# Designing a minibinder against a cupin domain-containing protein

A methionine on one of the target's helices, next to a strand available for backbone pairing, is the landmark of this site. The target is a cupin domain-containing protein, possibly a single domain of it, and the binder has 94 residues. Every structure and verdict here comes from computation, and none from an assay.

Target sequence: MAQEYIKFNDTIIHQPDEFSESFASTSTNDSGRTQDGVAHNTFMFTVENFSFKATHMHPWESAQIMQMIVGQQRFKAHYFSPYYGAWRDDYFYVSQGSISAKTLELGAEDLTDLSFNMICINPL

Starting binder: DDDDDEILARLRLAKERAEEAGFTLSFNDAEDSLENVTSPEDLAAFFRNVSSVTISFNNAKAGPSSAAAFFAILFLLQFLFREYRRRRRRRDDD

Structure prediction before any mutation:
């Protein structure tokens, strides 16, 4: 049985504590047609979104990920898709995210928690 | 005192640098925003109440060099929290 790890840009990164799939759908709004009085959605694009959360990361681990997602148009992910039921590669982007440092937690002040959503560029 | 003023000035500088790099700093559970911290008592309450520091990024604002700036900001914040705690312990020993 093969061991699979999530990779960004073909590099194994710190594996997340949460990697939860959701879907975003976009309708093309050429709706305005109106002779029948009913709104029409002529196009829908659905893309995979993943909530990525990792805790207690060393600064160099979070730095590796941040360099791939902050200020970048896209990155390649190797990931498990519950929708496809398989590990696959596709391209993603991140619009926003956060890193938290627990300034009051004794013994963990140097560790970081990273959270962001990654949005697939290509529709399903 | 002058030590507290130094720490407060560097906290404000860290926040300014973060915003220039496309980040937002949030000091979680602080009763007052950092801009409203003006007295030694306010600063003591700030450090007592802050449970964590969150650094948020928005890729509409961030550039390619923003990741390096993030780590400079993170390390500065961690240093300032440790330095305040060190100085506080010294005052308590007096």
């Amino acid at each position: 049985m093969a061991q699979e790890y999530i990779k960004f840009n073909d590099t194994i990164i710190h594996q997340p504590d949460e990697f939860s799939e959701s879907f975003a759908s976009t309708s093309t709004n050429d709706s305005g047609r109106t002779q029948d009085g009913v709104a029409h959605n002529t196009f829908m694009f659905t893309v995979e979104n993943f909530s990525f959360k990792a805790t207690h990361m060393h600064p160099w681990e979070s730095a590796q990920i941040m360099q791939m997602i902050v200020g970048q148009q896209r990155f390649k992910a190797h990931y498990f898709s519950p929708y496809y039921g398989a590990w696959r590669d596709d391209y993603f982007y991140v619009s926003q995210g956060s890193i938290s440092a627990k300034t009051l937690e004794l013994g963990a002040e140097d560790l970081t928690d990273l959270s962001f959503n990654m949005i697939c560029i290509n529709p399903l | 005192d002058d030590d507290d003023d130094e720490i407060l000035a560097r906290l404000r500088l860290a926040k300014e640098r973060a915003e220039e790099a496309g980040f937002t700093l949030s000091f979680n559970d602080a009763e007052d925003s950092l801009e409203n911290v003006t007295s030694p008592e306010d600063l003591a309450a700030f450090f007592r109440n802050v449970s964590s520091v969150t650094i948020s990024f928005n890729n509409a604002k961030a550039g390619p060099s923003s990741a390096a700036a993030f780590f400079a900001i993170l390390f500065l914040l961690q240093f300032l929290f440790r330095e305040y705690r060190r100085r506080r312990r010294r005052r308590d020993d007096d």

The binder's second strand pairs with target G97, I99 and A101. Its third helix lies across that methionine, M66, and runs toward the target loop around T103. Each candidate makes replacements in the incumbent, the best binder so far, and is discarded unless it takes over.

## 1. V53T + N59G

Binder V53 pairs with target A101. The binder's loop residue N59 hydrogen-bonds to the backbone of target I69, G71, V94 and S95. The variant is likely to bind far less avidly than the incumbent. T53 keeps its pairing, but G59 holds only the backbone link to S95. Losing the asparagine amide probably loosens this end of the strand, though T53 may contribute.

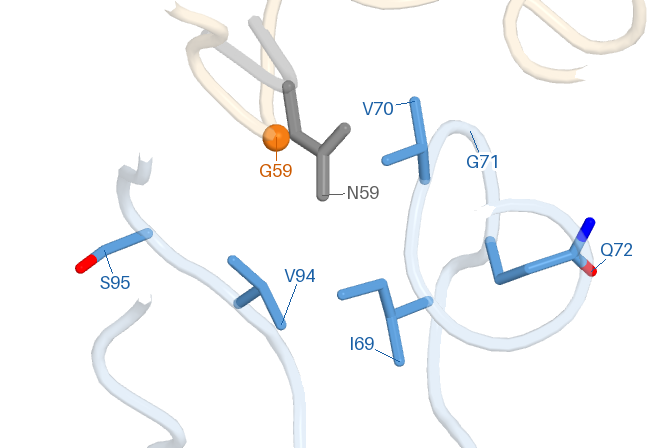
N59G beside target I69, G71, V94 and S95, with the old side chain in gray, the new in orange and target residues in blue. Dashes in these pictures mark polar contacts in a single prediction; only those that persist from model to model count as bonds in the text.

## 2. I55V + F70L

Binder I55 pairs with target I99, while F70, on the third helix, rests against target M66 and I99. The replacements are predicted to give a better binder, which becomes the incumbent. Both smaller residues keep those contacts, and binder S52 and L74 now meet target K102 and A101, respectively. Less bulk may let the surfaces settle together.

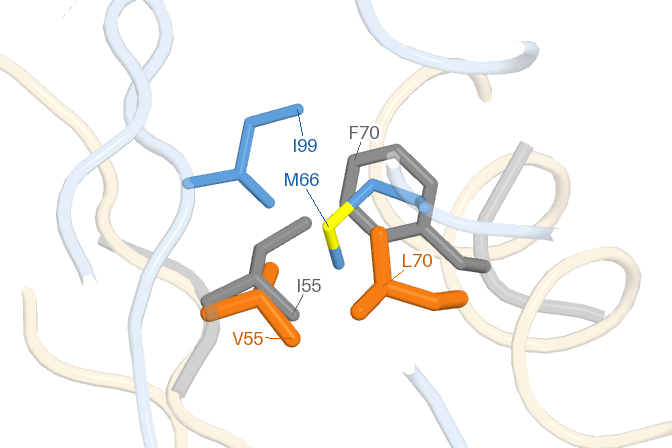
I55V + F70L with target M66 and I99.

## 3. S56H + F57L

On the binder strand, S56 grazes target G97 and S98, and F57 nestles among target M66, I69, V70, V94, Q96 and G97. Calculations indicate that the pair strongly disfavors complex formation. H56 stays marginal, while L57 retains only V70 and G97. Leucine probably underfills the hydrophobic space that suits the ring.

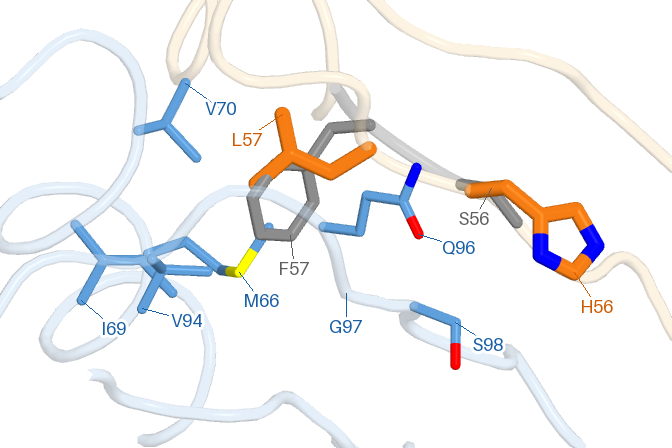
F57L + S56H with target M66, I69, V70, V94 and G97.

## 4. S56N + G63Q

Binder S56 skims target G97 and S98, and G63, in a binder loop, skims target V70 and G71. Predicted affinity is essentially unchanged. Neither amide gains a firm contact, which suggests that both positions are peripheral.

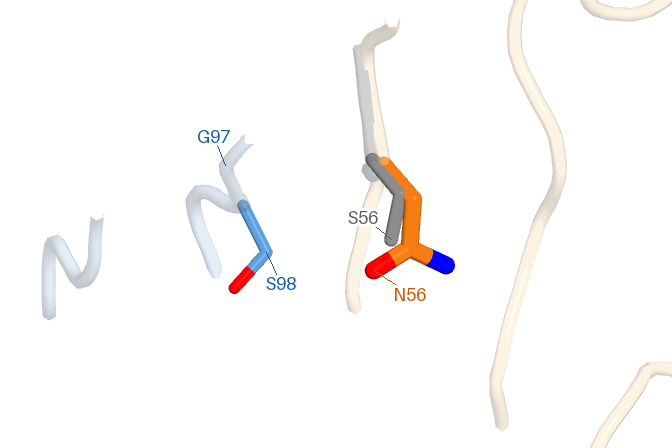
S56N near target G97 and S98.

## 5. L25I + S51R

Binder L25, on the first strand, has no lasting target contact. S51, on the second, lightly brushes target K102, T103 and L104. The variant is likely to bind about as well as the incumbent. R51 bonds through its backbone to T103 and leans on L104, but binder S52 lets go of K102, possibly offsetting the gain.

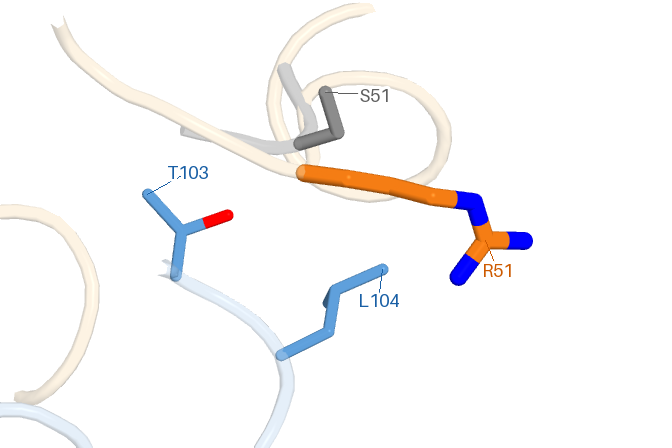
S51R near target T103 and L104.

## 6. F57M + F71K

Binder F57 fills the hydrophobic patch around target M66 and V94, and F71, on the third helix, covers target S62, A63, M66 and I99. The pair is predicted to leave a poorer binder. M57 loses M66, V94 and Q96, while K71 keeps only A63. Either the missing ring at 57 or a charge on this largely nonpolar surface could be responsible.

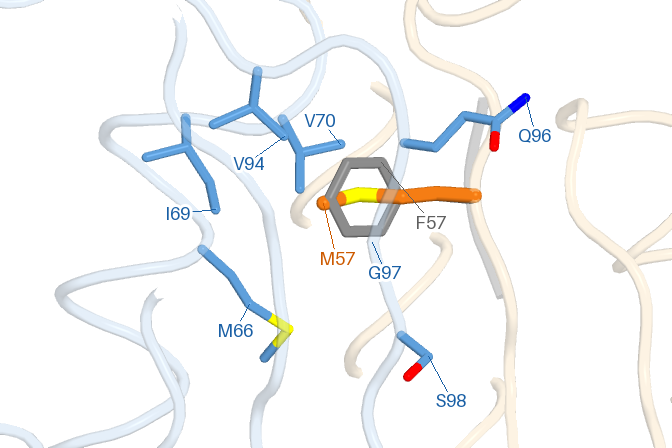
F57M with target M66, I69, V70, V94 and G97.

## 7. S65G + F71M

Binder S65 sits in a loop without lasting target contact, and F71 lies against target S62, A63, M66 and I99. Calculations indicate that these replacements favor complex formation, and the candidate takes over as incumbent. M71 touches A63 and I99, while G65 stays clear of the target. A flexible nonpolar side chain or a more pliant loop might help, but the contacts show no obvious gain.

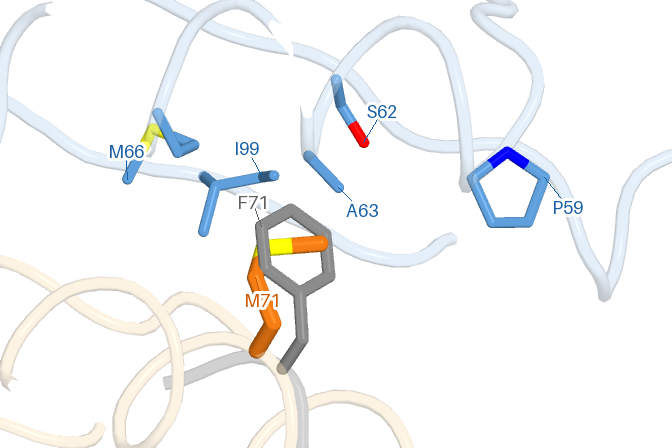
F71M with target S62, A63, M66 and I99.

## 8. A9R + N58D

Binder A9, on the first helix, makes no sustained target contact, and the strand residue N58 just reaches target S95 and Q96. Computed affinity stays about level. D58 rests against Q96 and R9 engages nothing, so neither charge appears to find a partner.

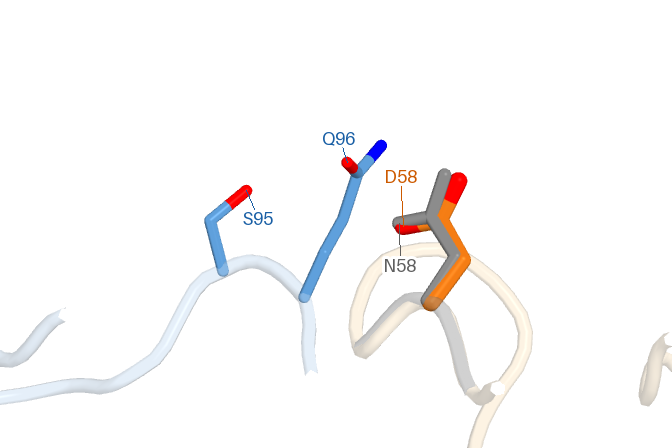
N58D beside target S95 and Q96.

## 9. A67S + F75Y

On the binder's third helix, A67 meets target M66, Q67 and V70, and F75 meets target P59. The variant is expected to bind much as the incumbent does. S67 loses Q67, while Y75 stays on P59. The added hydroxyls seem tolerated but form no hydrogen bonds to the target.

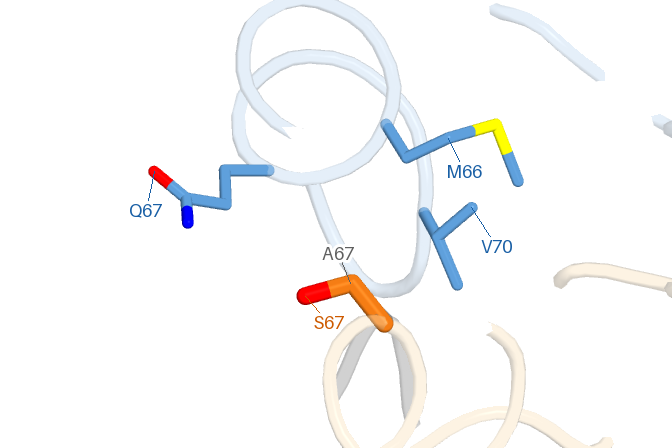
A67S with target M66, Q67 and V70.

## 10. L74V + R85I

Further along that helix, binder L74 touches target I99 and A101, and R85 hydrogen-bonds to the backbone of target T103. The pair is predicted to make little difference. V74 loses A101 and I85 gives up the hydrogen bond. New contacts elsewhere, including one from binder Q78 to the backbone of target L111, may compensate.

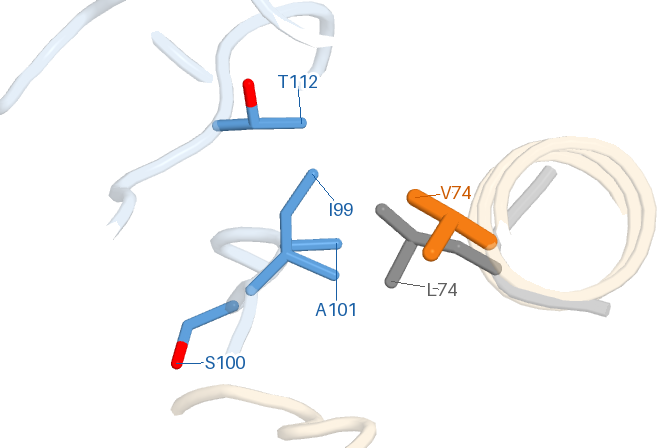
L74V near target I99 and A101.

## 11. L74F + Q78V

Binder L74 lies on target I99 and A101. A turn away, Q78 touches A101 and hydrogen-bonds to the backbone of target E109. Calculations indicate that the pair favors complex formation, making this the new incumbent. F74 spreads over target I99, S100, A101 and T112, while binder V78, V53 and F81 gather around target L104. The broader nonpolar contact plausibly outweighs the hydrogen bonds lost here and at binder V50 and S51, though neither replacement is tested alone.

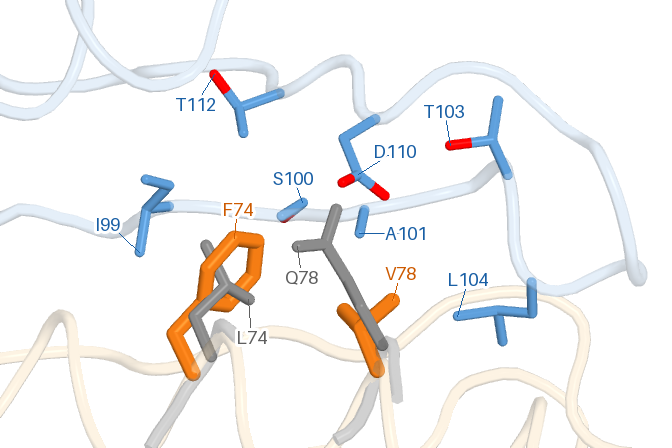
L74F + Q78V with target I99, A101, L104 and T112.

## 12. N58D + R88E

Binder N58 only grazes target S95 and Q96, and R88, late in the third helix, has no regular target partner. Predicted affinity hardly moves. D58 again lies against Q96 and E88 stays unengaged, so charge seems to matter little at these positions.

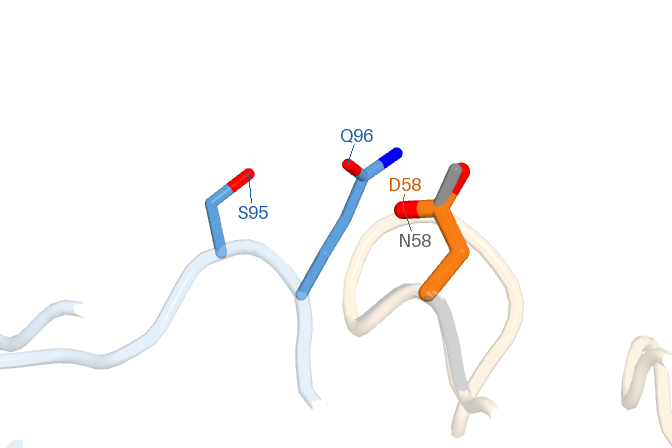
N58D next to target S95 and Q96.

## 13. M71L + D93N

In this incumbent, binder M71 contacts target A63, M66 and I99, while D93, near the C-terminus, has no stable target contact. The variant is likely to bind about as avidly as the incumbent. L71 keeps A63 and M66, so leucine seems an adequate nonpolar substitute. The cluster around target L104 disperses, perhaps balanced by new contacts with target T103 and D110.

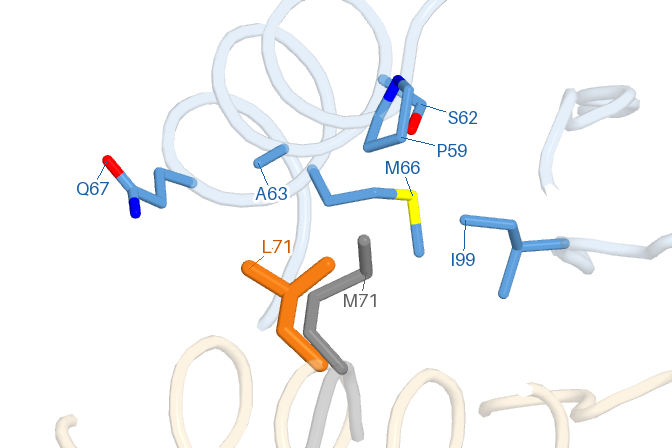
M71L with target A63, M66 and I99.

## 14. S66N + R82Q

On the third helix, binder S66 brushes target V70. R82 forms a salt bridge with target D110 and hydrogen-bonds to the backbone of target T103 and A108. The replacements are predicted to weaken binding. N66 remains marginal, and Q82 loses all of those bonds. The likelier cause is that glutamine lacks the reach and positive charge suited to this acidic loop.

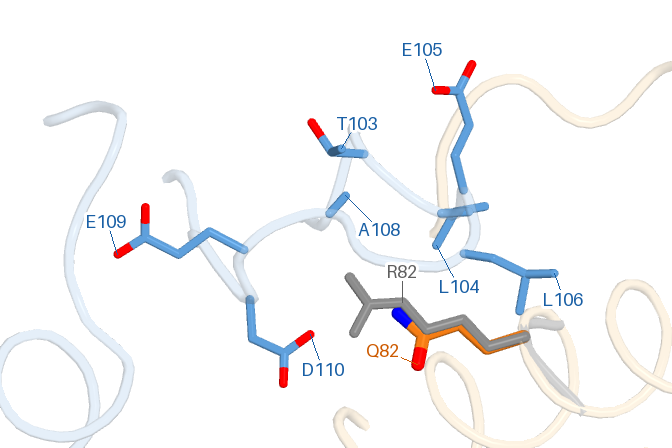
R82Q facing target T103, A108 and D110.

## 15. L70E + R85M

Binder L70 sits against target M66, and R85 now lies along target L104, bonding to its backbone. Calculations indicate that the pair disfavors complex formation. E70 places a carboxylate against target M66 and I99, while M85 only skims target L106. Since the earlier candidate with R85I holds level, the charge in a hydrophobic spot is the stronger suspect.

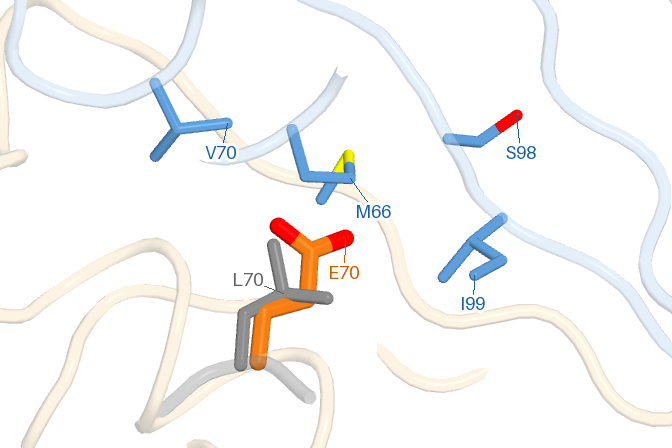
L70E near target M66 and I99.

## 16. F57I + N59Q

Binder F57 occupies the patch between the target's helix and strand, and N59 bonds to the backbone of target I69, G71, V94 and S95. Predicted affinity drops sharply. Q59 preserves those bonds, but I57 loses target I69, V94 and Q96, and the distant cluster around target L104 comes apart. Removing the ring is the probable cause, although the longer amide could also shift the strand.

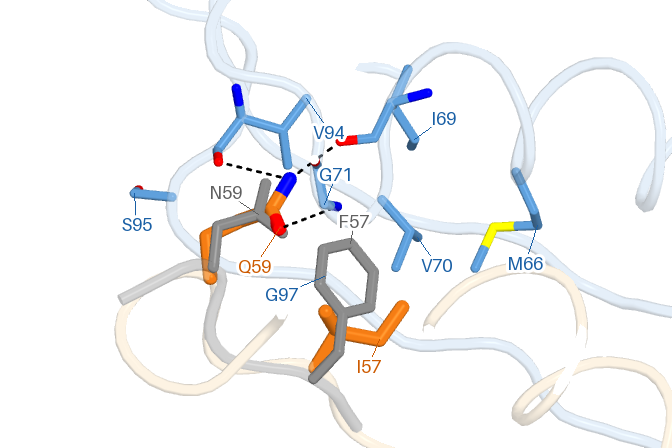
F57I + N59Q with target M66, I69, G71, V94 and S95.

## 17. S52E + S56E

On the binder strand, S52 touches target K102, and S56 skims target G97 and S98. The variant is likely to bind on a par with the incumbent. E52 gains a salt bridge to K102 and a hydrogen bond to target S100, while E56 stays peripheral. Repulsion from nearby target D113 and lost contacts with target L104 may cancel the benefit.

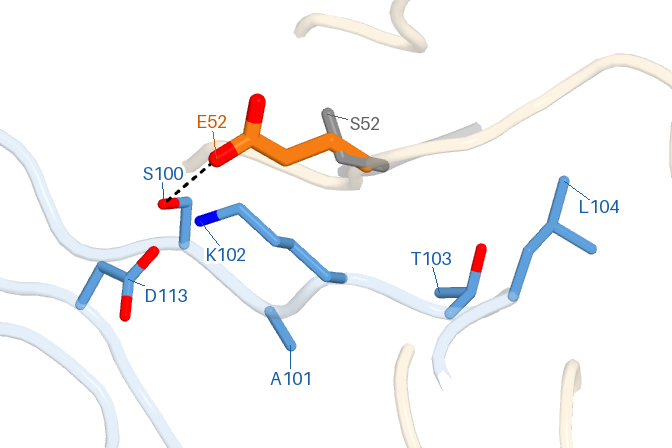
S52E with target S100, K102 and D113.

## The final design

Candidate 11 is the best overall, carrying I55V + S65G + F70L + F71M + L74F + Q78V. It is predicted to bind far better than the starting design, with a confidently modelled interface.

Final binder: DDDDDEILARLRLAKERAEEAGFTLSFNDAEDSLENVTSPEDLAAFFRNVSSVTVSFNNAKAGPGSAAALMAIFFLLVFLFREYRRRRRRRDDD

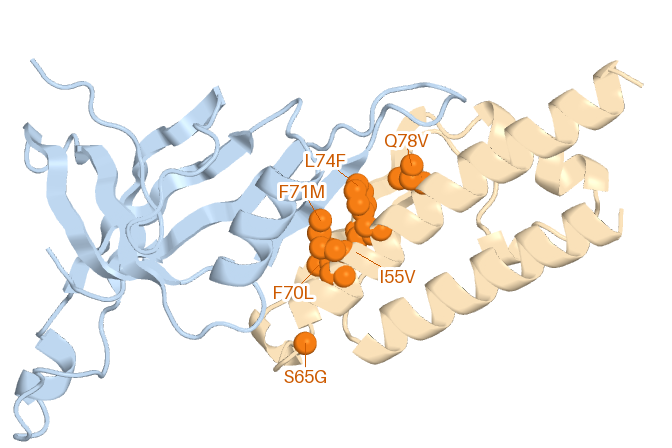
The final complex, with the target in pale blue, the binder in pale orange and side chains that differ from the start as orange spheres.

## What the target wants

The predictions favor a binder strand that pairs with target G97, I99 and A101, anchored by phenylalanine at binder 57 and an amide at 59, with asparagine the safest choice. Every candidate lacking F57 fares worse, although each carries a second replacement.

Along the third helix they favor nonpolar side chains: leucine at 70 and methionine or leucine at 71 over target M66, phenylalanine at 74 over target I99 and A101, and valine at 78 beside target L104. Valine suits strand position 55, and arginine at 82 complements target D110.

The modelled results argue against charges at binder 70 and 71, glycine at 59 and glutamine at 82. Polar replacements at peripheral binder positions such as 52, 56 and 58 bring no predicted gain, even when one adds a salt bridge.